Mutating a minibinder against a YhcH/YjgK/YiaL family protein

The target is a YhcH/YjgK/YiaL family protein from an unclassified Elusimicrobiota bacterium, and the sequence used may be just one domain of it.

Target: MIAGKLKNYGKYACLGGARFRKAFEFLRKCSGKHTGKRGGPGLKDGIYEIRGRDVYAIASSYKTASRGEKKFESHRKYADIQFLVSGREVIEWSPAAELKLFSPYNPQKDAAFYKKPAQTSLLNMSPGIFAVFFPGDGHMPGCAAGRPSSVKKIVVKIKI

The starting binder is a helical protein of 70 residues.

Starting binder: GMSEEEAEKLYEMMQHMDYPQLKSVVKNYAKDNPDYKEDLKEIAERLREQGFSEEGSDSFAEELKEIIDQ

A model of the two together, with the target as the first chain:
Amino acid sequence: MIAGKLKNYGKYACLGGARFRKAFEFLRKCSGKHTGKRGGPGLKDGIYEIRGRDVYAIASSYKTASRGEKKFESHRKYADIQFLVSGREVIEWSPAAELKLFSPYNPQKDAAFYKKPAQTSLLNMSPGIFAVFFPGDGHMPGCAAGRPSSVKKIVVKIKI
Amino acid sequence: GMSEEEAEKLYEMMQHMDYPQLKSVVKNYAKDNPDYKEDLKEIAERLREQGFSEEGSDSFAEELKEIIDQ
Repeated sequence: MIAGKLKNYGKYACLGGARFRKAFEFLRKCSGKHTGKRGGPGLKDGIYEIRGRDVYAIASSYKTASRGEKKFESHRKYADIQFLVSGREVIEWSPAAELKLFSPYNPQKDAAFYKKPAQTSLLNMSPGIFAVFFPGDGHMPGCAAGRPSSVKKIVVKIKI
Repeated sequence: GMSEEEAEKLYEMMQHMDYPQLKSVVKNYAKDNPDYKEDLKEIAERLREQGFSEEGSDSFAEELKEIIDQ
């Protein structure tokens, strides 16, 4: 798992080759230079192909939920770059190897689900923050930071 | 409506979303592409049949259909 500010993405450019570089370039275009940070229209919710099914983005808007309503998940075929455009969200993290399975890996969903552990690490997501979840990174996104509230998020899926 | 190839690609990518993402994407897609509403309802039913689930959503496909019709 890697977390940071998008403006510093150059420090991470070498981590995943061309696919990760394309993903961060896409996020930079969405976050600032052409859409404006003062309320430009931004990216509409939807699916955006960056490199076919190898690299694509999902822009979505939703309300965060109580952690009690959620489960941890992990992926095998894709890494996630989760990027917060607006609002606040907590993403909880734990190594998948330390989690107890709730639902086995489903190849169609590219997901396995896990019971919540007694202890977890919390990522406080705010606009301009990204987090990268590789296979082996158990994560529980969409958690409320306090009361449920609206967020705009972009998730880039990168085929491993 | 959309082609079989487009529908299958959309179905595959939607399987990778959690339910809050899926609701957001489906709603906006239906709003921007009113001619695809029936295709989206069919995709929603396929997702339900393949065991797509979300917290507390035994009515998953019906919720998506209602969202599409808004």

The site centres on target strands carrying G46, I47, E49, Y56, I58 and S60 to Y62. Loops add K44, D45, R53 and the stretch from P107 to D110. The binder meets this surface mainly with its first two helices. Nothing here was measured in the lab: all structures and binding effects are computed predictions. Each design is made from, and compared with, the best one so far, which we call the baseline.

Design 1. S24T is predicted to lower affinity sharply. In helix 2 of the binder, S24 hydrogen-bonds to target D45 and the backbone of S61 while fitting against S60. With threonine, no reliable bound arrangement emerges. The hydroxyl is still there, so the added methyl probably crowds a tight spot or turns the hydroxyl away from its partners. S24 stays.

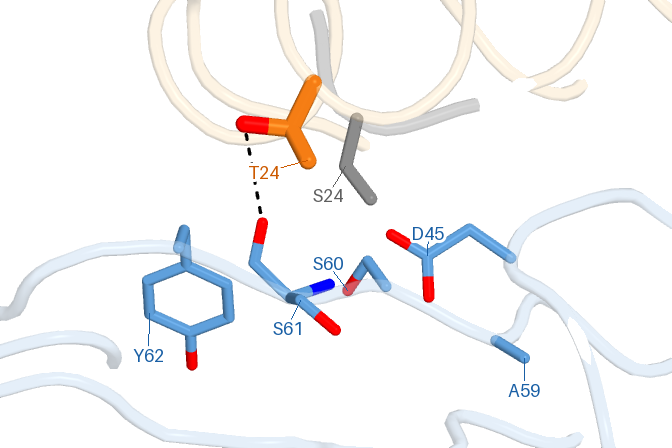
S24T near target D45, S60 and S61, with the old side chain in gray, the new one in orange and target residues in blue. Throughout, dashed lines are the polar contacts of just the one model drawn; the text follows the consensus of the predictions, so the two can differ.

Design 2. For K9M, we expect stronger binding than the baseline's. Binder K9, in helix 1, lies against target E49 and R53 and forms a salt bridge with E49. Methionine gives up the bridge but still touches both residues, and elsewhere binder E54 gains contact with target F113. A long, flexible side chain may be enough here, even without a charge. K9M enters the baseline.

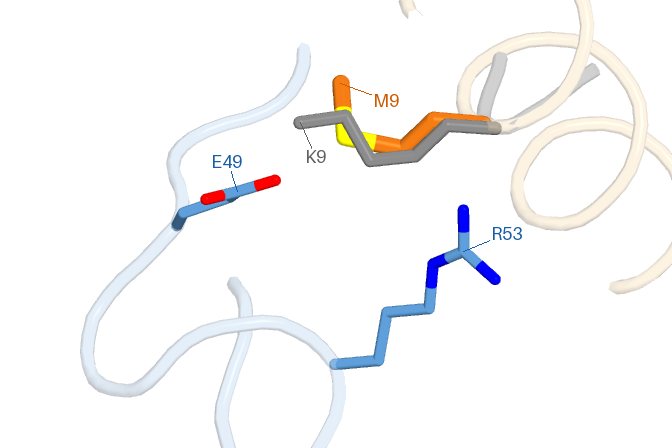
K9M beside target E49 and R53.

Design 3. E12Y: predicted binding falls below the baseline. Binder E12, in helix 1, forms a salt bridge with target R53. Tyrosine instead leans on R53 and hydrogen-bonds to target Y78. Other contacts shift too: binder E8 pairs with R53, while binder Y29 loses its hold on target G46 and I47. The new contacts apparently do not repay the lost ones, so E12 stays.

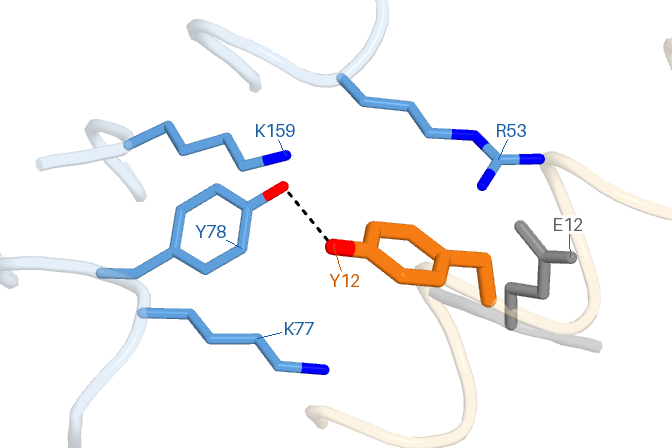
E12Y with target R53 and Y78.

Design 4. The predicted verdict on M9W, E12Q, H16T and V25L together is strongly detrimental. The binder can no longer be placed with confidence. The set removes the charge facing target R53 and shortens binder H16, which hydrogen-bonded to target Y56 and touched Y78 and K109. It also adds bulk at binder positions 9 and 25, the latter against target G46. Any of these could be responsible, and none is kept.

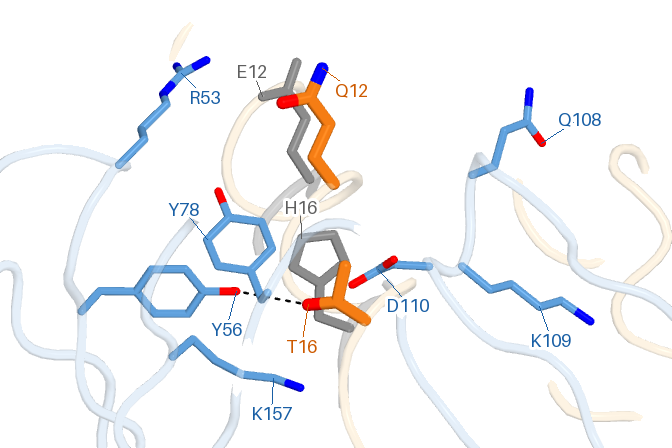
H16T and E12Q among target R53, Y56, Y78 and K109.

Design 5. Combining M9R, L22V, D32E and Q50N raises predicted affinity. Binder R9 restores the salt bridge to target E49, although it sits near the like charge of R53. Binder E32, in helix 2, keeps the bridge to target K44, while V22 and N50 make no lasting target contact. Binder H16 also trades its hydrogen bond to target Y56 for one to the Q108 backbone. Arginine plausibly offers both length and a useful charge, but its share of the gain is not isolated. All four mutations enter the baseline.

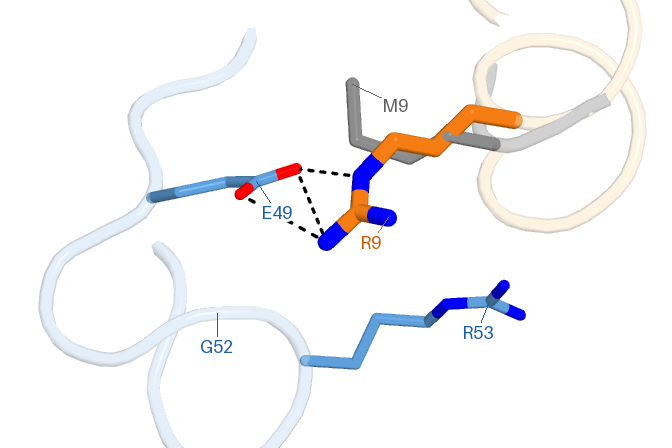
M9R next to target E49 and R53.

Design 6. With H16Q, we expect weaker binding than the baseline's. At the end of helix 1, binder H16 touches target Y78, K109 and D110. Glutamine keeps these neighbours but hydrogen-bonds to target Y56 in place of the Q108 backbone. Binder F52 also loses its backbone hydrogen bond to target K109. A looser grip on this target loop may explain the decline. The baseline keeps H16.

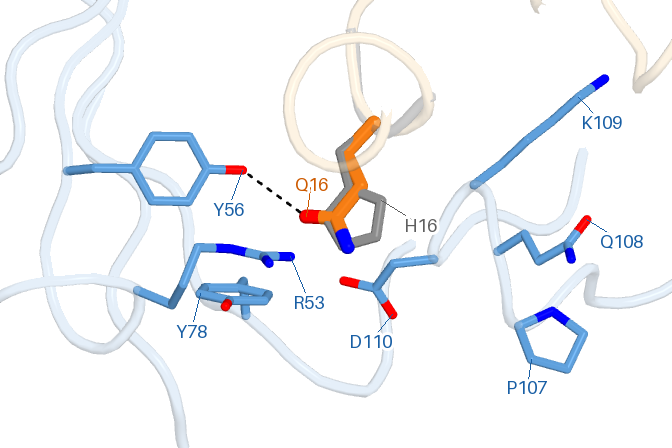
H16Q between target Y56, Y78 and the loop from P107 to D110.

Design 7. Y29F, E32Y, F52R and E55D: predicted binding deteriorates greatly. Binder Y29, in helix 2, rests on target G46 and hydrogen-bonds to the I47 backbone. Phenylalanine lacks the hydroxyl and loses steady contact altogether. Binder Y32 only grazes target K44, with no salt bridge. In the binder's loop, R52 keeps the backbone bond to target K109, and D55 merely brushes the target. The losses on helix 2 are the likeliest cause, and the set is dropped.

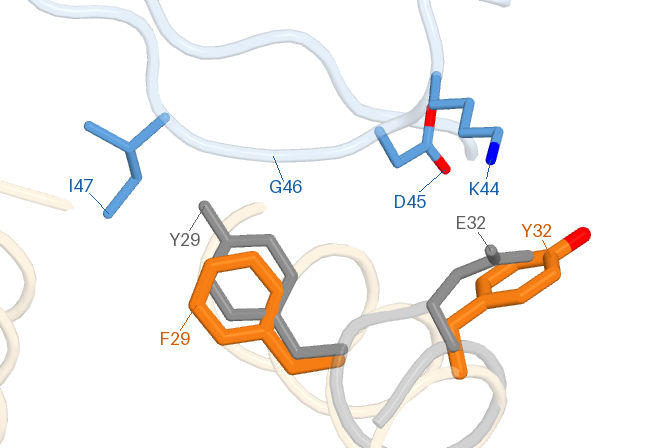
Y29F and E32Y along target K44 to I47.

Design 8. The model's verdict on L10A, M13W and H16N is a large loss of affinity. It finds no dependable binding pose. Binder M13, in helix 1, nestles against target I47 and Y56, where a rigid tryptophan may not fit. Binder N16 may be too short to reach the target's Q108 loop, and A10 shrinks a side chain that only skimmed target I47. These effects cannot be separated, and the baseline stands.

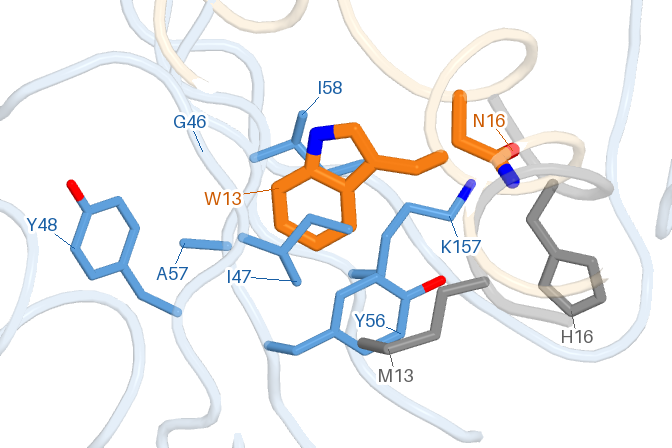
H16N and M13W, laid onto the earlier design's pose, near target I47, Y56 and I58.

Design 9. R9F, Q15Y, N28D and Y29I together cut predicted affinity severely. The complex is too uncertain to read new contacts from. Binder F9 cannot form a salt bridge with target E49, I29 has no hydroxyl for the target I47 backbone, and Y15 adds bulk beside target Q108. Binder N28 hydrogen-bonded to the backbone of target D45, so aspartate there may bring like charges together. None of these is kept.

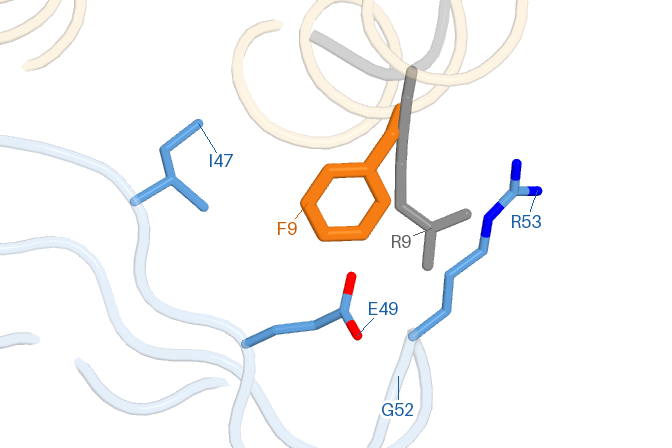
R9F facing target E49 and R53.

Design 10. For H16K, V25N and Y29A, we expect far weaker binding than the baseline's. No convincing bound structure appears. Binder V25 and Y29 both cover target G46, whose lack of a side chain leaves the strand open to close packing. Making one polar and truncating the other probably spoils that fit. Binder K16 could also be repelled by target K109. The baseline is unchanged.

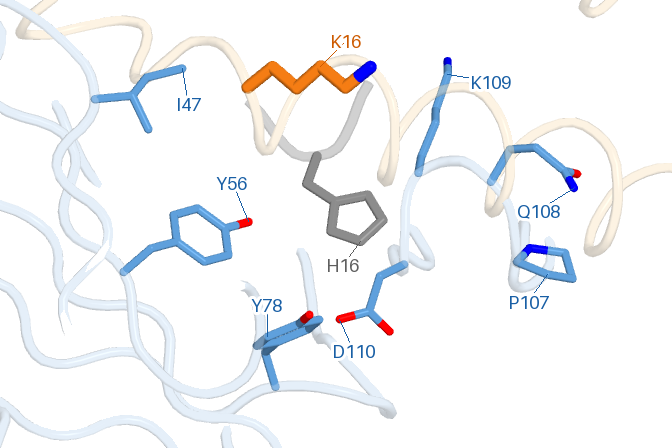
H16K, laid onto the earlier design's pose, near target Y78, K109 and D110.

Design 11. F52L: predicted binding holds about steady. Binder F52 sits in a loop and hydrogen-bonds to target K109 through its backbone, whereas leucine makes only glancing contact. Neither the ring nor that bond seems essential on its own. With no gain, F52 stays.

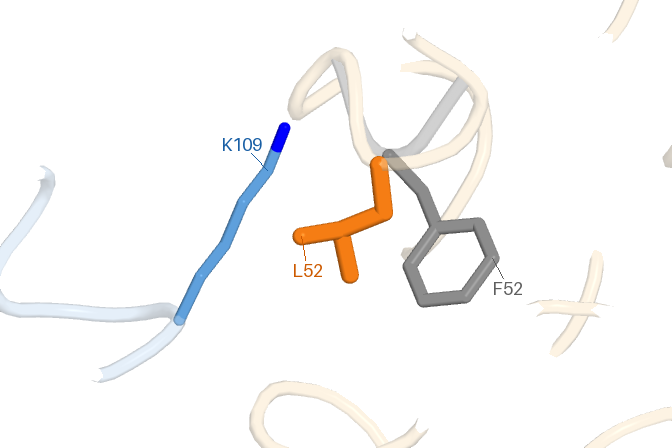
F52L beside target K109.

Design 12. The predicted effect of S3T is inconsequential. Position 3 lies near the binder's N-terminus, and neither serine nor threonine there holds any contact with the target. The baseline keeps S3.

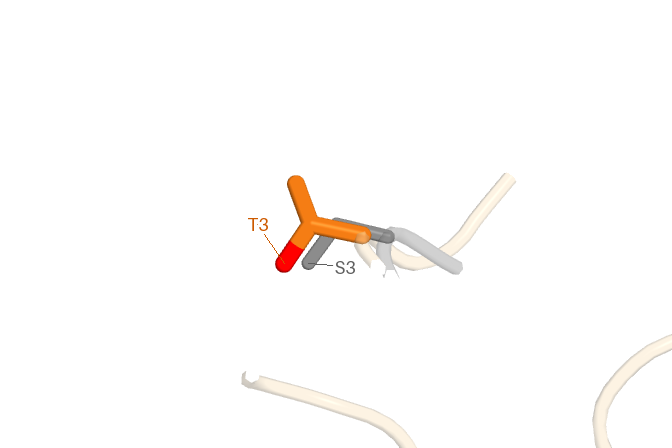
S3T, with no target residue close enough to draw.

Design 13. S3T, Q15M and H16Q together raise predicted affinity. Binder Q15, in helix 1, touched target Q108, and methionine extends that contact to K109. Binder Q16 stays against target K109 and D110 but loses the histidine's contacts with Y78 and the Q108 backbone. Elsewhere, binder E54 gains a hydrogen bond to target S103, while T3 remains off the interface.

Singly, S3T was neutral and H16Q unfavorable. That points to M15, perhaps lying along the aliphatic parts of the target's side chains, though it is never tested alone and may work jointly with Q16. All three mutations enter the baseline.

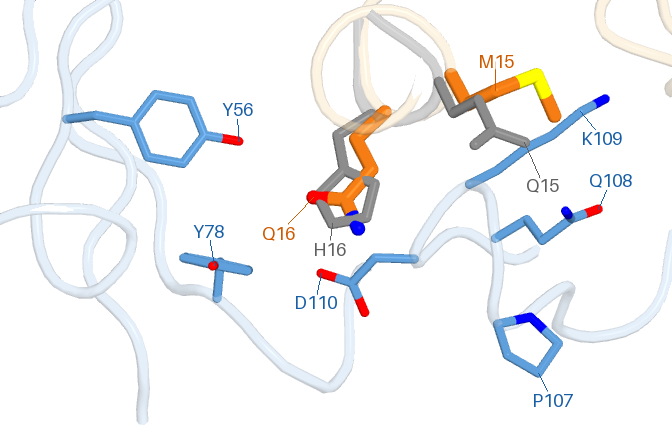
H16Q and Q15M against target Q108, K109 and D110.

Design 14. For Q16L, E32Y, F52E and E54S, we expect binding to be weaker than the baseline's. Binder L16 preserves the contacts with target K109 and D110, but Y32 again forfeits the salt bridge to target K44. In the binder's loop, E52 loses the backbone bond to target K109. S54 gives up everything the glutamate had: a hydrogen bond to target S103, a salt bridge to K109 and contact with F113. These lost anchors probably outweigh the leucine's effect, and the set is dropped.

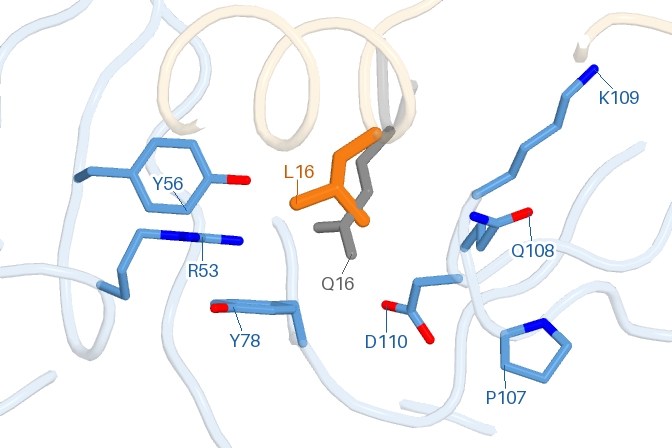
Q16L near target Y56, K109 and D110.

Design 15. L40Y, D58E and K65M: predicted binding falls far below the baseline. These binder positions lie in helix 3, a loop and helix 4, and none holds a target contact before or after. The contacts do not explain the result, though a disturbed binder fold is one possibility. The baseline stands.

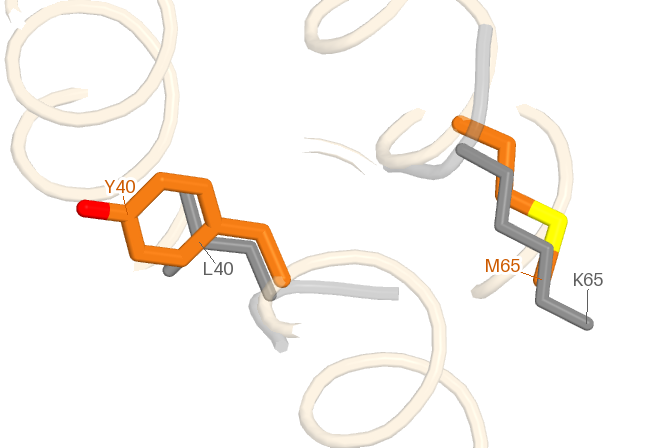
L40Y and K65M, with no target residue close enough to draw.

Design 16. The computed verdict on M13H, M15S, Q21V and S24E is heavily detrimental. No trustworthy pose remains. Binder H13 and S15 replace the methionines that covered target I47 and Y56, and Q108 and K109, respectively. V21 shortens the binder side chain that reached target I58. Binder E24 puts a larger, negative group beside target D45, where even threonine was poorly tolerated. The blame may be shared, and none is kept.

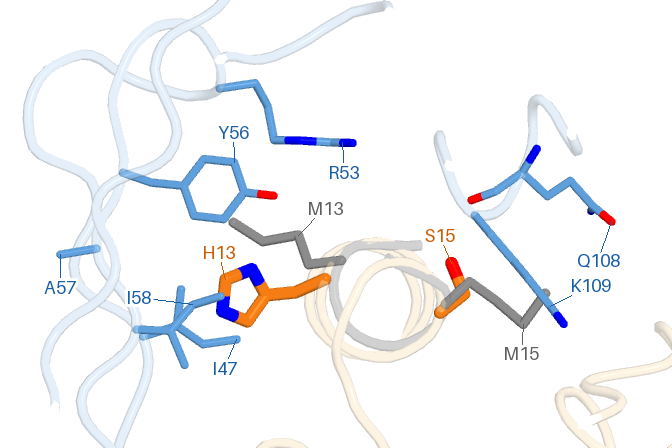
M13H and M15S, laid onto the earlier design's pose, near target I47, Y56, Q108 and K109.

Design 17. Q21W, V25Y and E54V are predicted to lower affinity steeply. Again the binder finds no well-defined place on the target. Its helix 2 now carries large rings where Q21 met target I58 and V25 met target G46, which may hold the helix off the strands. Binder V54 also cannot make the glutamate's polar bonds to target S103 and K109. The set is dropped.

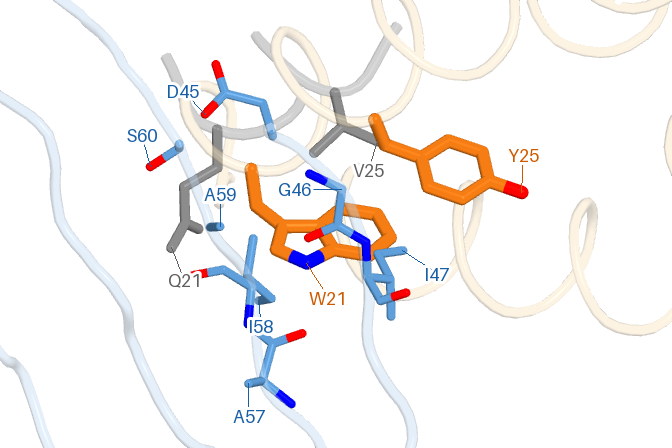
Q21W and V25Y, laid onto the earlier design's pose, over target G46, I47 and I58.

The best design overall is design 13, which differs from the start by S3T, K9R, Q15M, H16Q, L22V, D32E and Q50N. It is predicted to bind far better than the starting binder, and its interface is modelled with confidence.

Final binder: GMTEEEAERLYEMMMQMDYPQVKSVVKNYAKENPDYKEDLKEIAERLRENGFSEEGSDSFAEELKEIIDQ

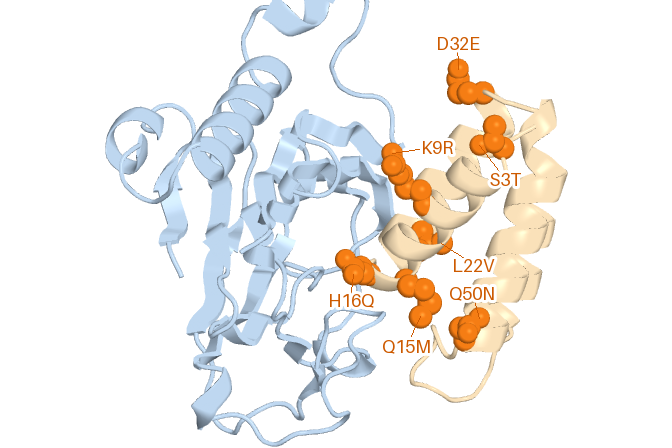
The final complex, with the target in pale blue, the binder in pale orange and side chains that differ from the start as orange spheres.

What does this target want from a binder? The predictions favor a close-fitting core, with binder M13 and M17 over target I47, Y56 and I58, and binder Q21 and V25 against target I58 and G46. They also favor precise hydrogen bonding from helix 2: a small serine at 24 for target D45 and S61, asparagine at 28 for the D45 backbone, and tyrosine at 29 for the I47 backbone.

Around that core, they favor acidic binder residues at 12, 32 and 54, facing target R53, K44 and K109. Binder position 9 does best with a long, flexible arginine or methionine. Against the target loop from Q108 to D110, binder M15 with Q16 is favored, although histidine is preferred at 16 when position 15 is glutamine.

The clearest things to avoid are threonine at binder position 24 and tyrosine at 12, since each was tested alone. Evidence from combined mutations also argues against large rings at 9, 13, 21 and 25, and against losing the Y29 hydroxyl or the outer salt bridges. Even mutations away from the interface can carry a large predicted cost.